# Minibinder mutations against Pseudomonas protease inhibitor Inh

The target is the protease inhibitor Inh from Pseudomonas.

Target sequence: MASSLVLPSRESLAGQWQLSSSSSPARTCVLELAAQPPMLTGDLECATELLGERPSGWEPTPDGLWLFDQQGSGLVHLNRDGAGYSVSRQQGELTLGRKSRD

Starting binder: SRERRIRLIEEIHELHRAFGGRKSPKAAATFKYLFDRVMARIDEYSEEELERIVGLFRRMFERVERAVLAEEAAQ

Folding the sequences together gives this model.
Amino acid sequence: MASSLVLPSRESLAGQWQLSSSSSPARTCVLELAAQPPMLTGDLECATELLGERPSGWEPTPDGLWLFDQQGSGLVHLNRDGAGYSVSRQQGELTLGRKSRD
Amino acid sequence: SRERRIRLIEEIHELHRAFGGRKSPKAAATFKYLFDRVMARIDEYSEEELERIVGLFRRMFERVERAVLAEEAAQ
Repeated sequence: MASSLVLPSRESLAGQWQLSSSSSPARTCVLELAAQPPMLTGDLECATELLGERPSGWEPTPDGLWLFDQQGSGLVHLNRDGAGYSVSRQQGELTLGRKSRD
Repeated sequence: SRERRIRLIEEIHELHRAFGGRKSPKAAATFKYLFDRVMARIDEYSEEELERIVGLFRRMFERVERAVLAEEAAQ
């Protein structure tokens, strides 16, 4: 019953992440998820190539994470998958995973 | 309490209706996607979880509202 992780805080998810697609496995886009405001920076050109549209924002959801365009509309919803997020699309599996600091 | 839970669910419905009044089909579809997923599992959420979900719907509404206002100001 203690579902404190149903909607994780933006602060807990903020930081560096890697976006990749199974159709382009050698390509990994390093993105920065900012908490306030909840915006995306980093390699947005790479992300645009994988997503088909330029992302600008993000929000955690009850069962995953949304990436949004500049108009506030959803581009893709990724589902919770272990420590990260993923979704299957016709183009292949899209994965967003935390980038560890070494 | 049951009364508080009902009020929270009513607020989600009100935000959904307010979103339908916007002239942005893509934004309305985004909101509907989340609304449908939440309502399908509505009985699984605690009051605290519902409060956080209401917050998410409010933030999504505000994000679209800001974009609409910025577009109007650019005309």

All structures and outcomes here are computed predictions, untested by experiment.

## The turn between binder helices 2 and 3

I42V+E47P in the starting binder has essentially no predicted effect on binding. Position 42 lies late in helix 2 and position 47 early in helix 3. Neither holds a steady contact with Inh before or after, which probably explains the tolerance. The starting design remains the current lead.

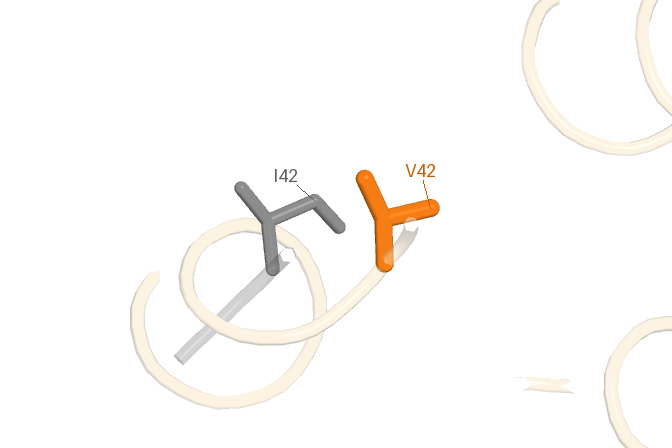
I42V, with the old side chain in gray and the new in orange; target residues, blue in other close-ups, are too distant to appear. Here and below, any dashes link polar atoms that lie close in one sampled model; a bond that most other predictions lack is treated as absent in the text.

## The patch around target Glu59 and Phe68

Carrying F19L+E49T+R63M, the binder is predicted to bind less well than the current lead. On helix 3, Arg63 forms a salt bridge with target Glu59 and lies against target Phe68 and Gly72, while Glu49 touches target Ser3. Binder Phe19, in helix 1, has no steady partner on Inh. Methionine cannot keep the salt bridge, a possible cost, but the mutant cannot be placed reliably on the target, so its contacts are unknown.

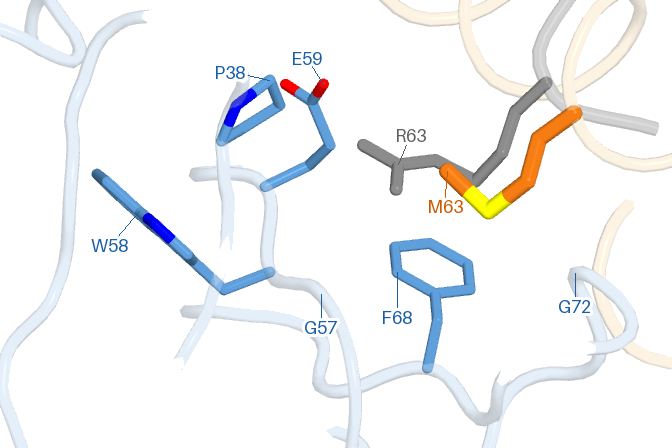
R63M beside target Glu59, Phe68 and Gly72.

The T30H+V38Y+R63Y mutant's affinity is estimated to be lower than the current lead's. Binder Thr30, in helix 2, fits against target Trp66 and Gly74 and hydrogen-bonds to the glycine's backbone. Binder Val38 only grazes target Pro62. Rings at these positions may crowd the interface, and tyrosine at 63 gives up the charge, though there is no dependable complex to check this against.

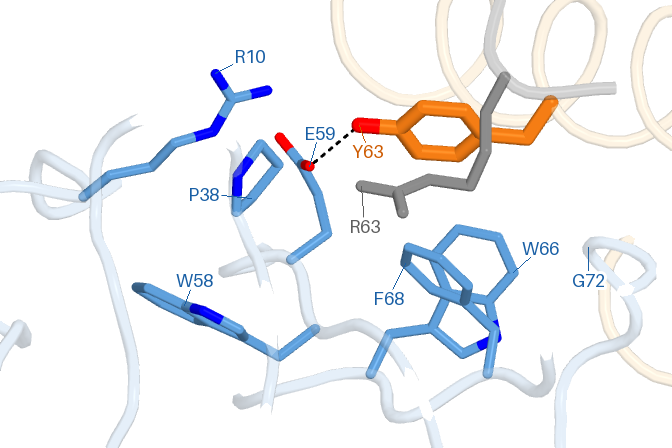
R63Y with target Glu59, Trp66, Phe68 and Gly72.

Against Inh, T30S+V38L+R63G makes for a worse predicted binder, with an uncertain binding position. Serine keeps the hydroxyl of binder Thr30 but loses its methyl group, and leucine enlarges position 38. Glycine removes the side chain that covers target Phe68 and also tends to destabilize helices. Any of these could contribute.

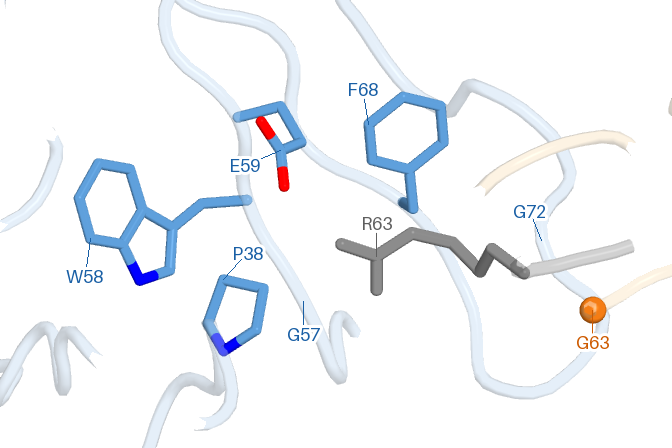
R63G near target Glu59, Phe68 and Gly72.

## Helix 3 along the target's N-terminus and Pro62 loop

E49T+R52V+I53Y is predicted to be unfavorable. In the current lead, Ile53 rests on target Pro62, Glu49 meets target Ser3, and Arg52 brushes target Ser4 and Leu7. The mutant has no well-defined bound arrangement. One plausible reason is that tyrosine is too bulky for the space beside the proline ring.

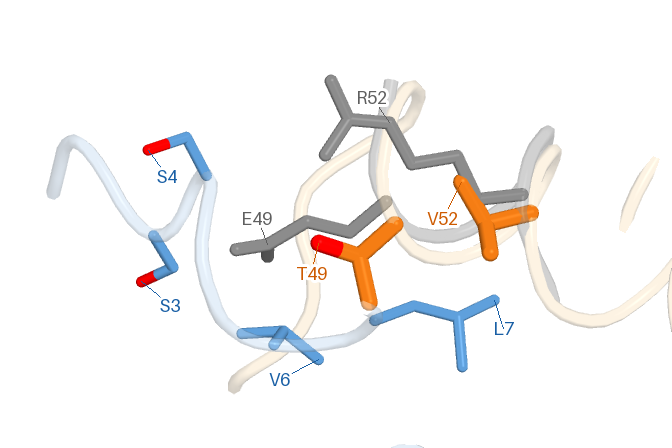
E49T+R52V laid onto the current lead's pose, with target Ser3, Ser4, Val6 and Leu7.

With R52V+I53K+L56V, modelled binding is impaired relative to the current lead. Binder Leu56 normally reaches target Glu59 and Thr61, and valine is both shorter and less suited to a helix. Lysine at 53 brings a charge to the nonpolar contact with target Pro62. Poorer packing is a reasonable guess, although the mutant's placement is unresolved.

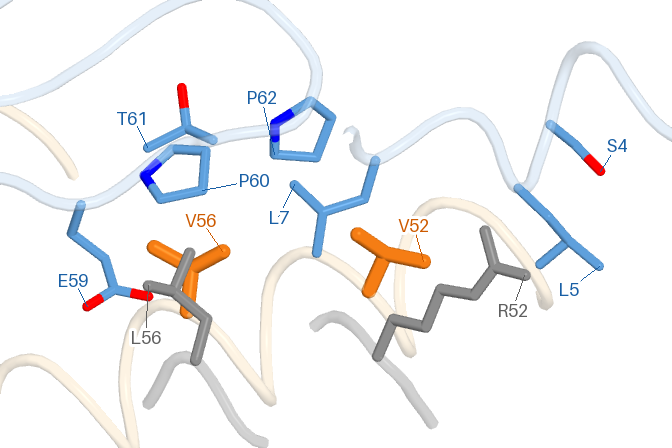
R52V+L56V facing target Leu7, Glu59, Thr61 and Pro62.

## The face shared by helices 2 and 3

The affinity of K26H+L56N+V64Y is estimated to be far below the current lead's. Binder Lys26 forms salt bridges with target Glu53 and Asp69, which a mostly neutral histidine would struggle to keep. Asparagine makes position 56 polar, and tyrosine puts a large ring where binder Val64 meets target Gly72. No reliable complex emerges, perhaps because separate parts of the interface are disturbed together.

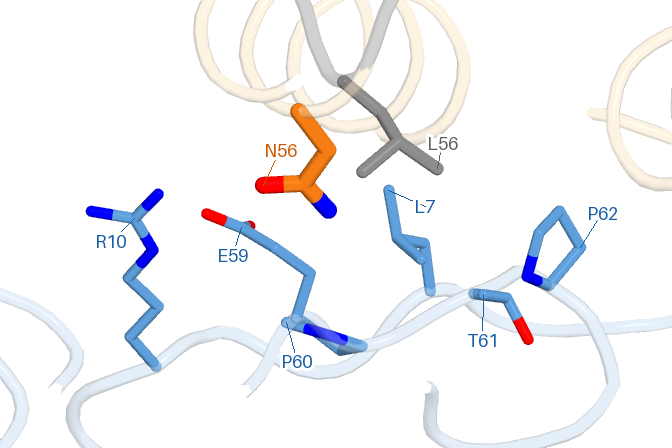
L56N among target Leu7, Glu59, Thr61 and Pro62.

I42V+R63M makes for a weaker binder in the prediction, again without a trustworthy placement. I42V was tolerated alongside E47P, so suspicion falls on R63M and its lost salt bridge to target Glu59. In this background, methionine appears to be an inadequate substitute.

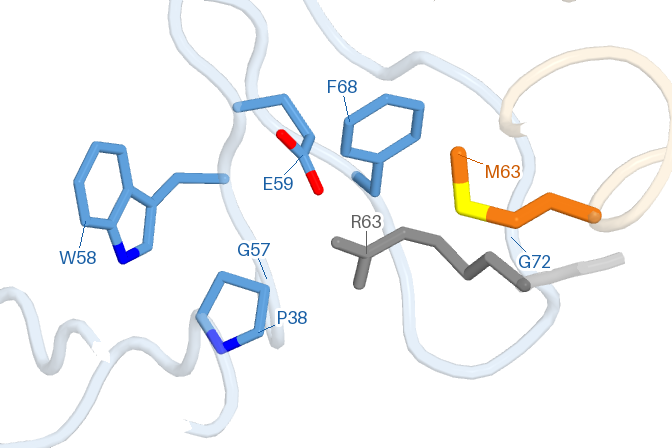
R63M with target Trp58, Glu59, Phe68 and Gly72.

Y33D+L34Y is computed to be unfavorable. On helix 2, Tyr33 lies against target Trp66 and His77, and Leu34 touches target Thr61. Aspartate replaces a broad aromatic surface with a small charged group, while tyrosine at 34 may be too large. Both explanations are inferences, since the mutant's contacts cannot be assigned.

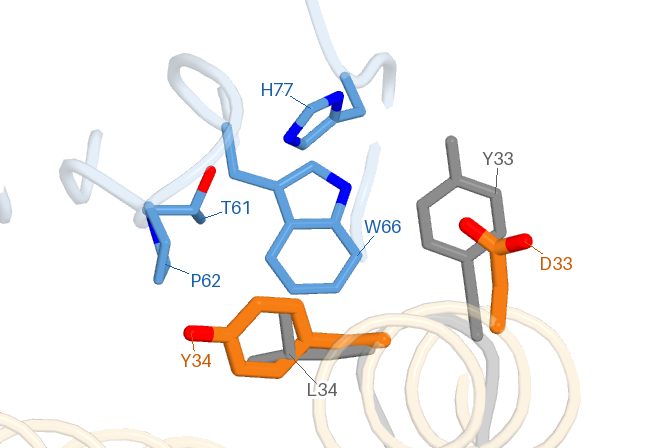
Y33D+L34Y beside target Thr61, Pro62, Trp66 and His77.

Carrying L34S+R63M, the binder is greatly improved in predicted binding and becomes the current lead. Binder Ser34 exchanges leucine's contact with target Thr61 for a hydrogen bond to target Trp66. Binder Met63 loses the salt bridge but still covers target Phe68 and Gly72, a surface suited to its flexible, nonpolar chain. Earlier mutants containing R63M fared worse, so serine is the likelier source of the gain, perhaps by letting helix 2 settle more snugly. The two mutations may also depend on each other.

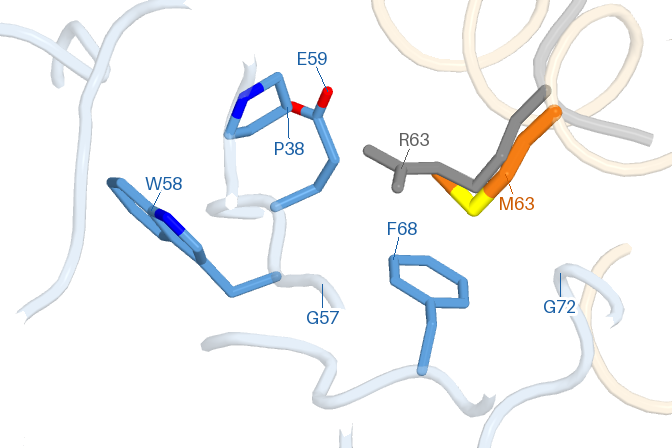
R63M and neighboring target residues Glu59, Phe68 and Gly72.

## Helix 3 beside target Leu5, Val6 and Leu7

The E49I+R52F+I53R mutant's estimated affinity is far lower than that of the new lead. In that lead, Glu49 touches target Val6, while Arg52 lies along target Leu7 and hydrogen-bonds to its backbone. Phenylalanine's side chain cannot make that bond, and arginine at 53 puts a long, charged group by target Pro62. The bound arrangement is uncertain, but the result fits the earlier setbacks involving binder Ile53.

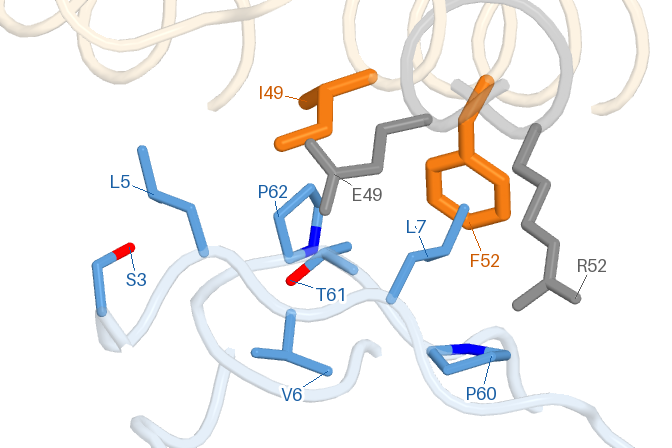
E49I+R52F near target Leu5, Val6, Leu7 and Pro62.

E49W+M60W+M63F makes for a much worse predicted binder. Binder Met60 and Met63 both contact target Phe68, and their flexible chains can adapt to its ring. Rigid aromatics may overfill this space, as tryptophan at 49 may beside target Val6. The prediction yields no credible complex to distinguish these possibilities.

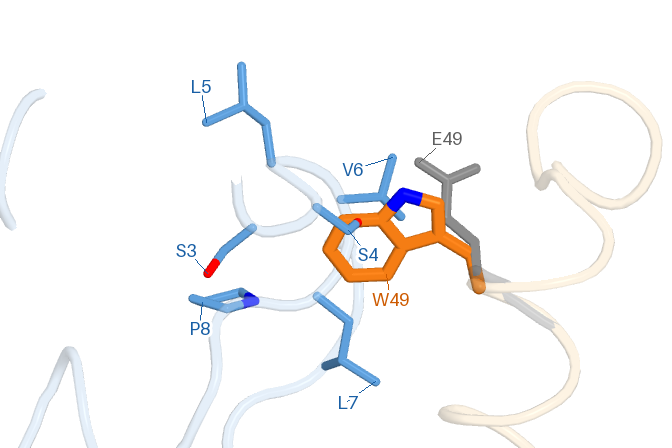
E49W laid onto the current lead's pose, alongside target Ser3 through Pro8.

E49T+R52N+L69A is predicted to be favorable and becomes the current lead. Binder Thr49 hydrogen-bonds to the backbone of target Leu5, replacing the contact with target Val6. Binder Asn52 stays against target Leu7 without arginine's hydrogen bond, and position 69 has no steady contact in either form. Elsewhere, binder Arg41, Leu56 and Arg59 pick up packing with target Leu5, Leu7 and Arg10, respectively.

Shorter polar side chains may let the target's N-terminal segment lie closer. No single mutation can take the credit, and E49T also appears in earlier mutants that fared worse.

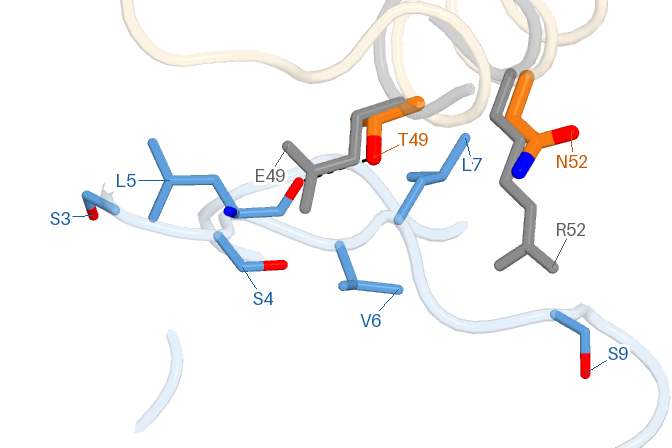
E49T+R52N beside target Ser4, Leu5, Val6 and Leu7.

## The flanks at target Leu5 and Gly72

With A18E+R41K+V64S, predicted binding is impaired compared with the current lead. Binder Lys41 hydrogen-bonds to target Ser4 in place of arginine's packing against target Leu5. Binder Ser64 loses valine's contact with target Gly72 and only skims target Gln71. Position 18, in helix 1, stays out of steady contact. The new hydrogen bond apparently does not offset the packing lost on both flanks.

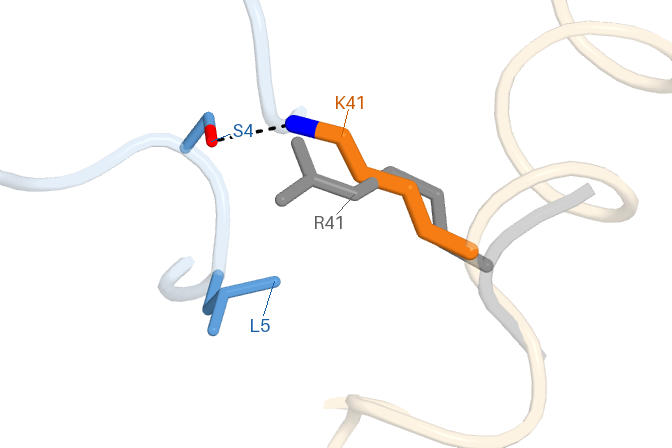
R41K next to target Ser4 and Leu5.

The affinity of R37K+M63R+V64P is estimated to fall far short of the current lead's. Binder Lys37 keeps the salt bridge to target Asp63 and adds a hydrogen bond to target Asn79. The restored Arg63 covers target Phe68 and Gly72 but does not recover its original salt bridge, and binder Pro64 makes only glancing contact with target Gln71 and Gly72.

On helix 2, Lys26 loses its salt bridge to target Glu53, and Ala27 its backbone hydrogen bond to target Ser73. Proline may distort helix 3 and shift this whole flank, though it is not tested alone.

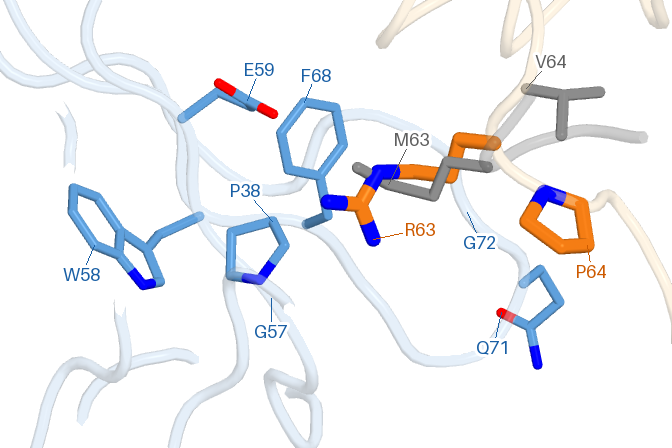
M63R+V64P with target Glu59, Phe68, Gln71 and Gly72.

Against Inh, R41K+T49K makes for a far weaker modelled binder. Locally, little seems lost: both lysines touch target Leu5, and position 49 keeps its hydrogen bond to that residue's backbone. Farther along, however, binder Leu56 and Arg59 lose their packing with target Leu7 and Arg10. The longer side chain at 49 may displace the target's N-terminal segment, although the contacts only partly explain so large a drop.

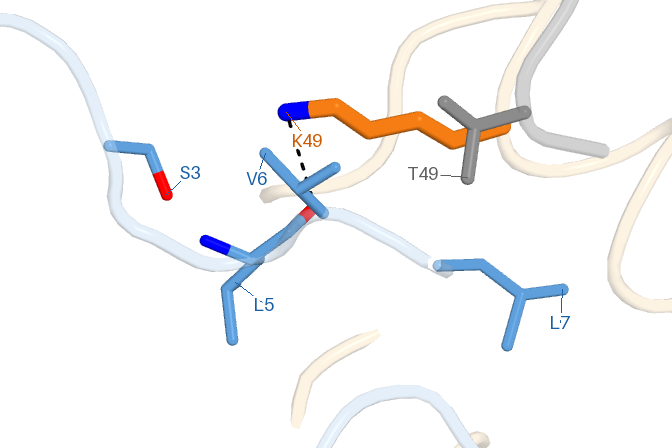
T49K near target Ser3, Leu5, Val6 and Leu7.

## Helix 2 over target Trp66

Y33R+N52F+R59Y is predicted to be strongly unfavorable, and its binding position is unresolved. It removes the binder ring that meets target Trp66 and His77, adds bulk beside target Leu7, and eliminates binder Arg59's salt bridge to target Glu59. That arginine also sits near the like-charged target Arg10, but any relief from repulsion seems to be outweighed.

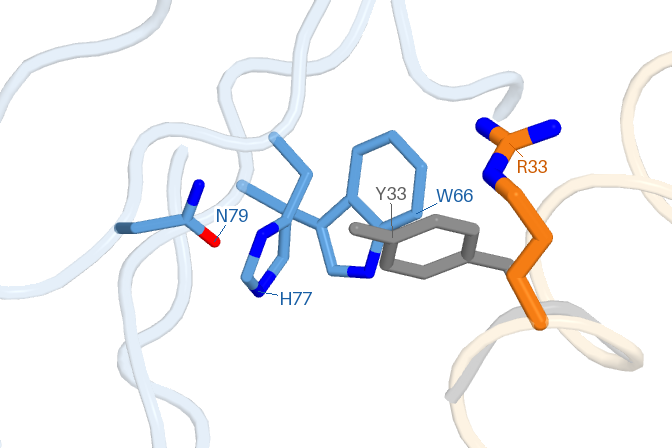
Y33R laid onto the current lead's pose, with target Trp66, His77 and Asn79.

Carrying S34L+R66N, the binder is severely impaired in predicted binding relative to the current lead. Leucine returns to target Thr61, and the hydrogen bond to target Trp66 disappears. Binder Ala27 also loses its backbone bond to target Ser73, and binder Val64 its contact with target Gly72. Binder position 66 has no steady target contact in either form, so the result strengthens the case for Ser34, although an indirect effect of R66N remains possible.

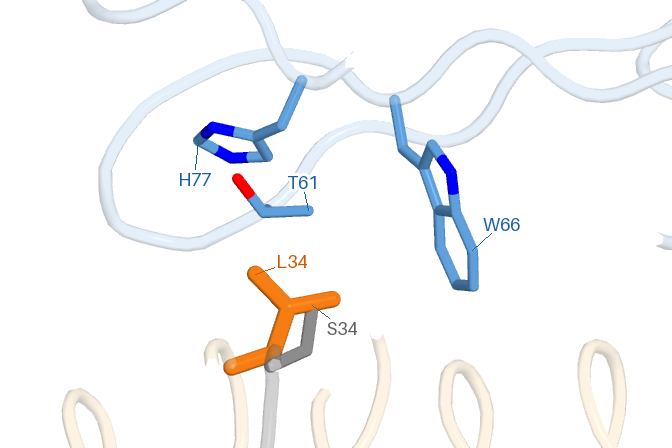
S34L beside target Thr61, Trp66 and His77.

## The whole interface

The best design carries L34S+E49T+R52N+R63M+L69A and is predicted to bind far better than the starting binder.

Final binder: SRERRIRLIEEIHELHRAFGGRKSPKAAATFKYSFDRVMARIDEYSEETLENIVGLFRRMFEMVERAVAAEEAAQ

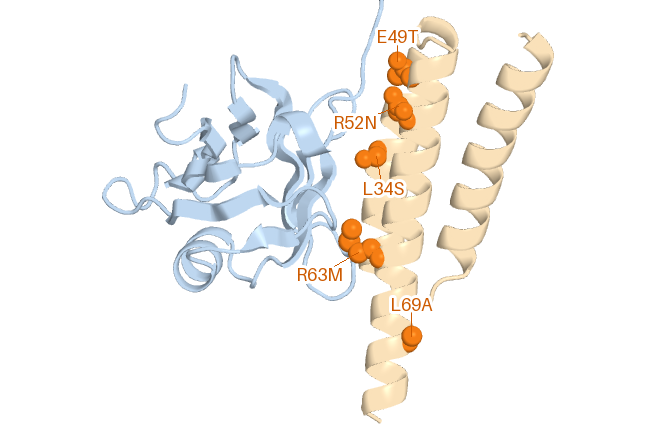
The final complex, with the target in pale blue, the binder in pale orange and side chains that differ from the start as orange spheres.

The predictions favor a binder that lays helices 2 and 3 across target Trp66 and Phe68 while holding the target's N-terminal segment. Every mutant combines changes, so preferences at individual positions are inferred.

On helix 2, the clearest preference is for a small hydrogen-bonding serine at 34, facing target Trp66, with threonine at 30 and an aromatic ring at 33 around the same tryptophan. Positive charges at binder positions 26 and 37 pair with target Glu53 and Asp63. Arginine at 41, against target Leu5, appears preferable to lysine.

On helix 3, the predictions favor short polar residues at 49 and 52, beside target Leu5 and Leu7. Aliphatic side chains suit 53, 56 and 64, and arginine at 59 supplies a salt bridge to target Glu59. Flexible methionines at 60 and 63 cover target Phe68, though binder Met63 is favored only in designs that also carry Ser34.

The predictions argue against adding bulky aromatics along the contact face of helix 3, placing charged or polar groups at its aliphatic positions, or introducing glycine at 63 or proline at 64. They also disfavor mutants that replace binder Tyr33 with a charged residue or put a large side chain at 34.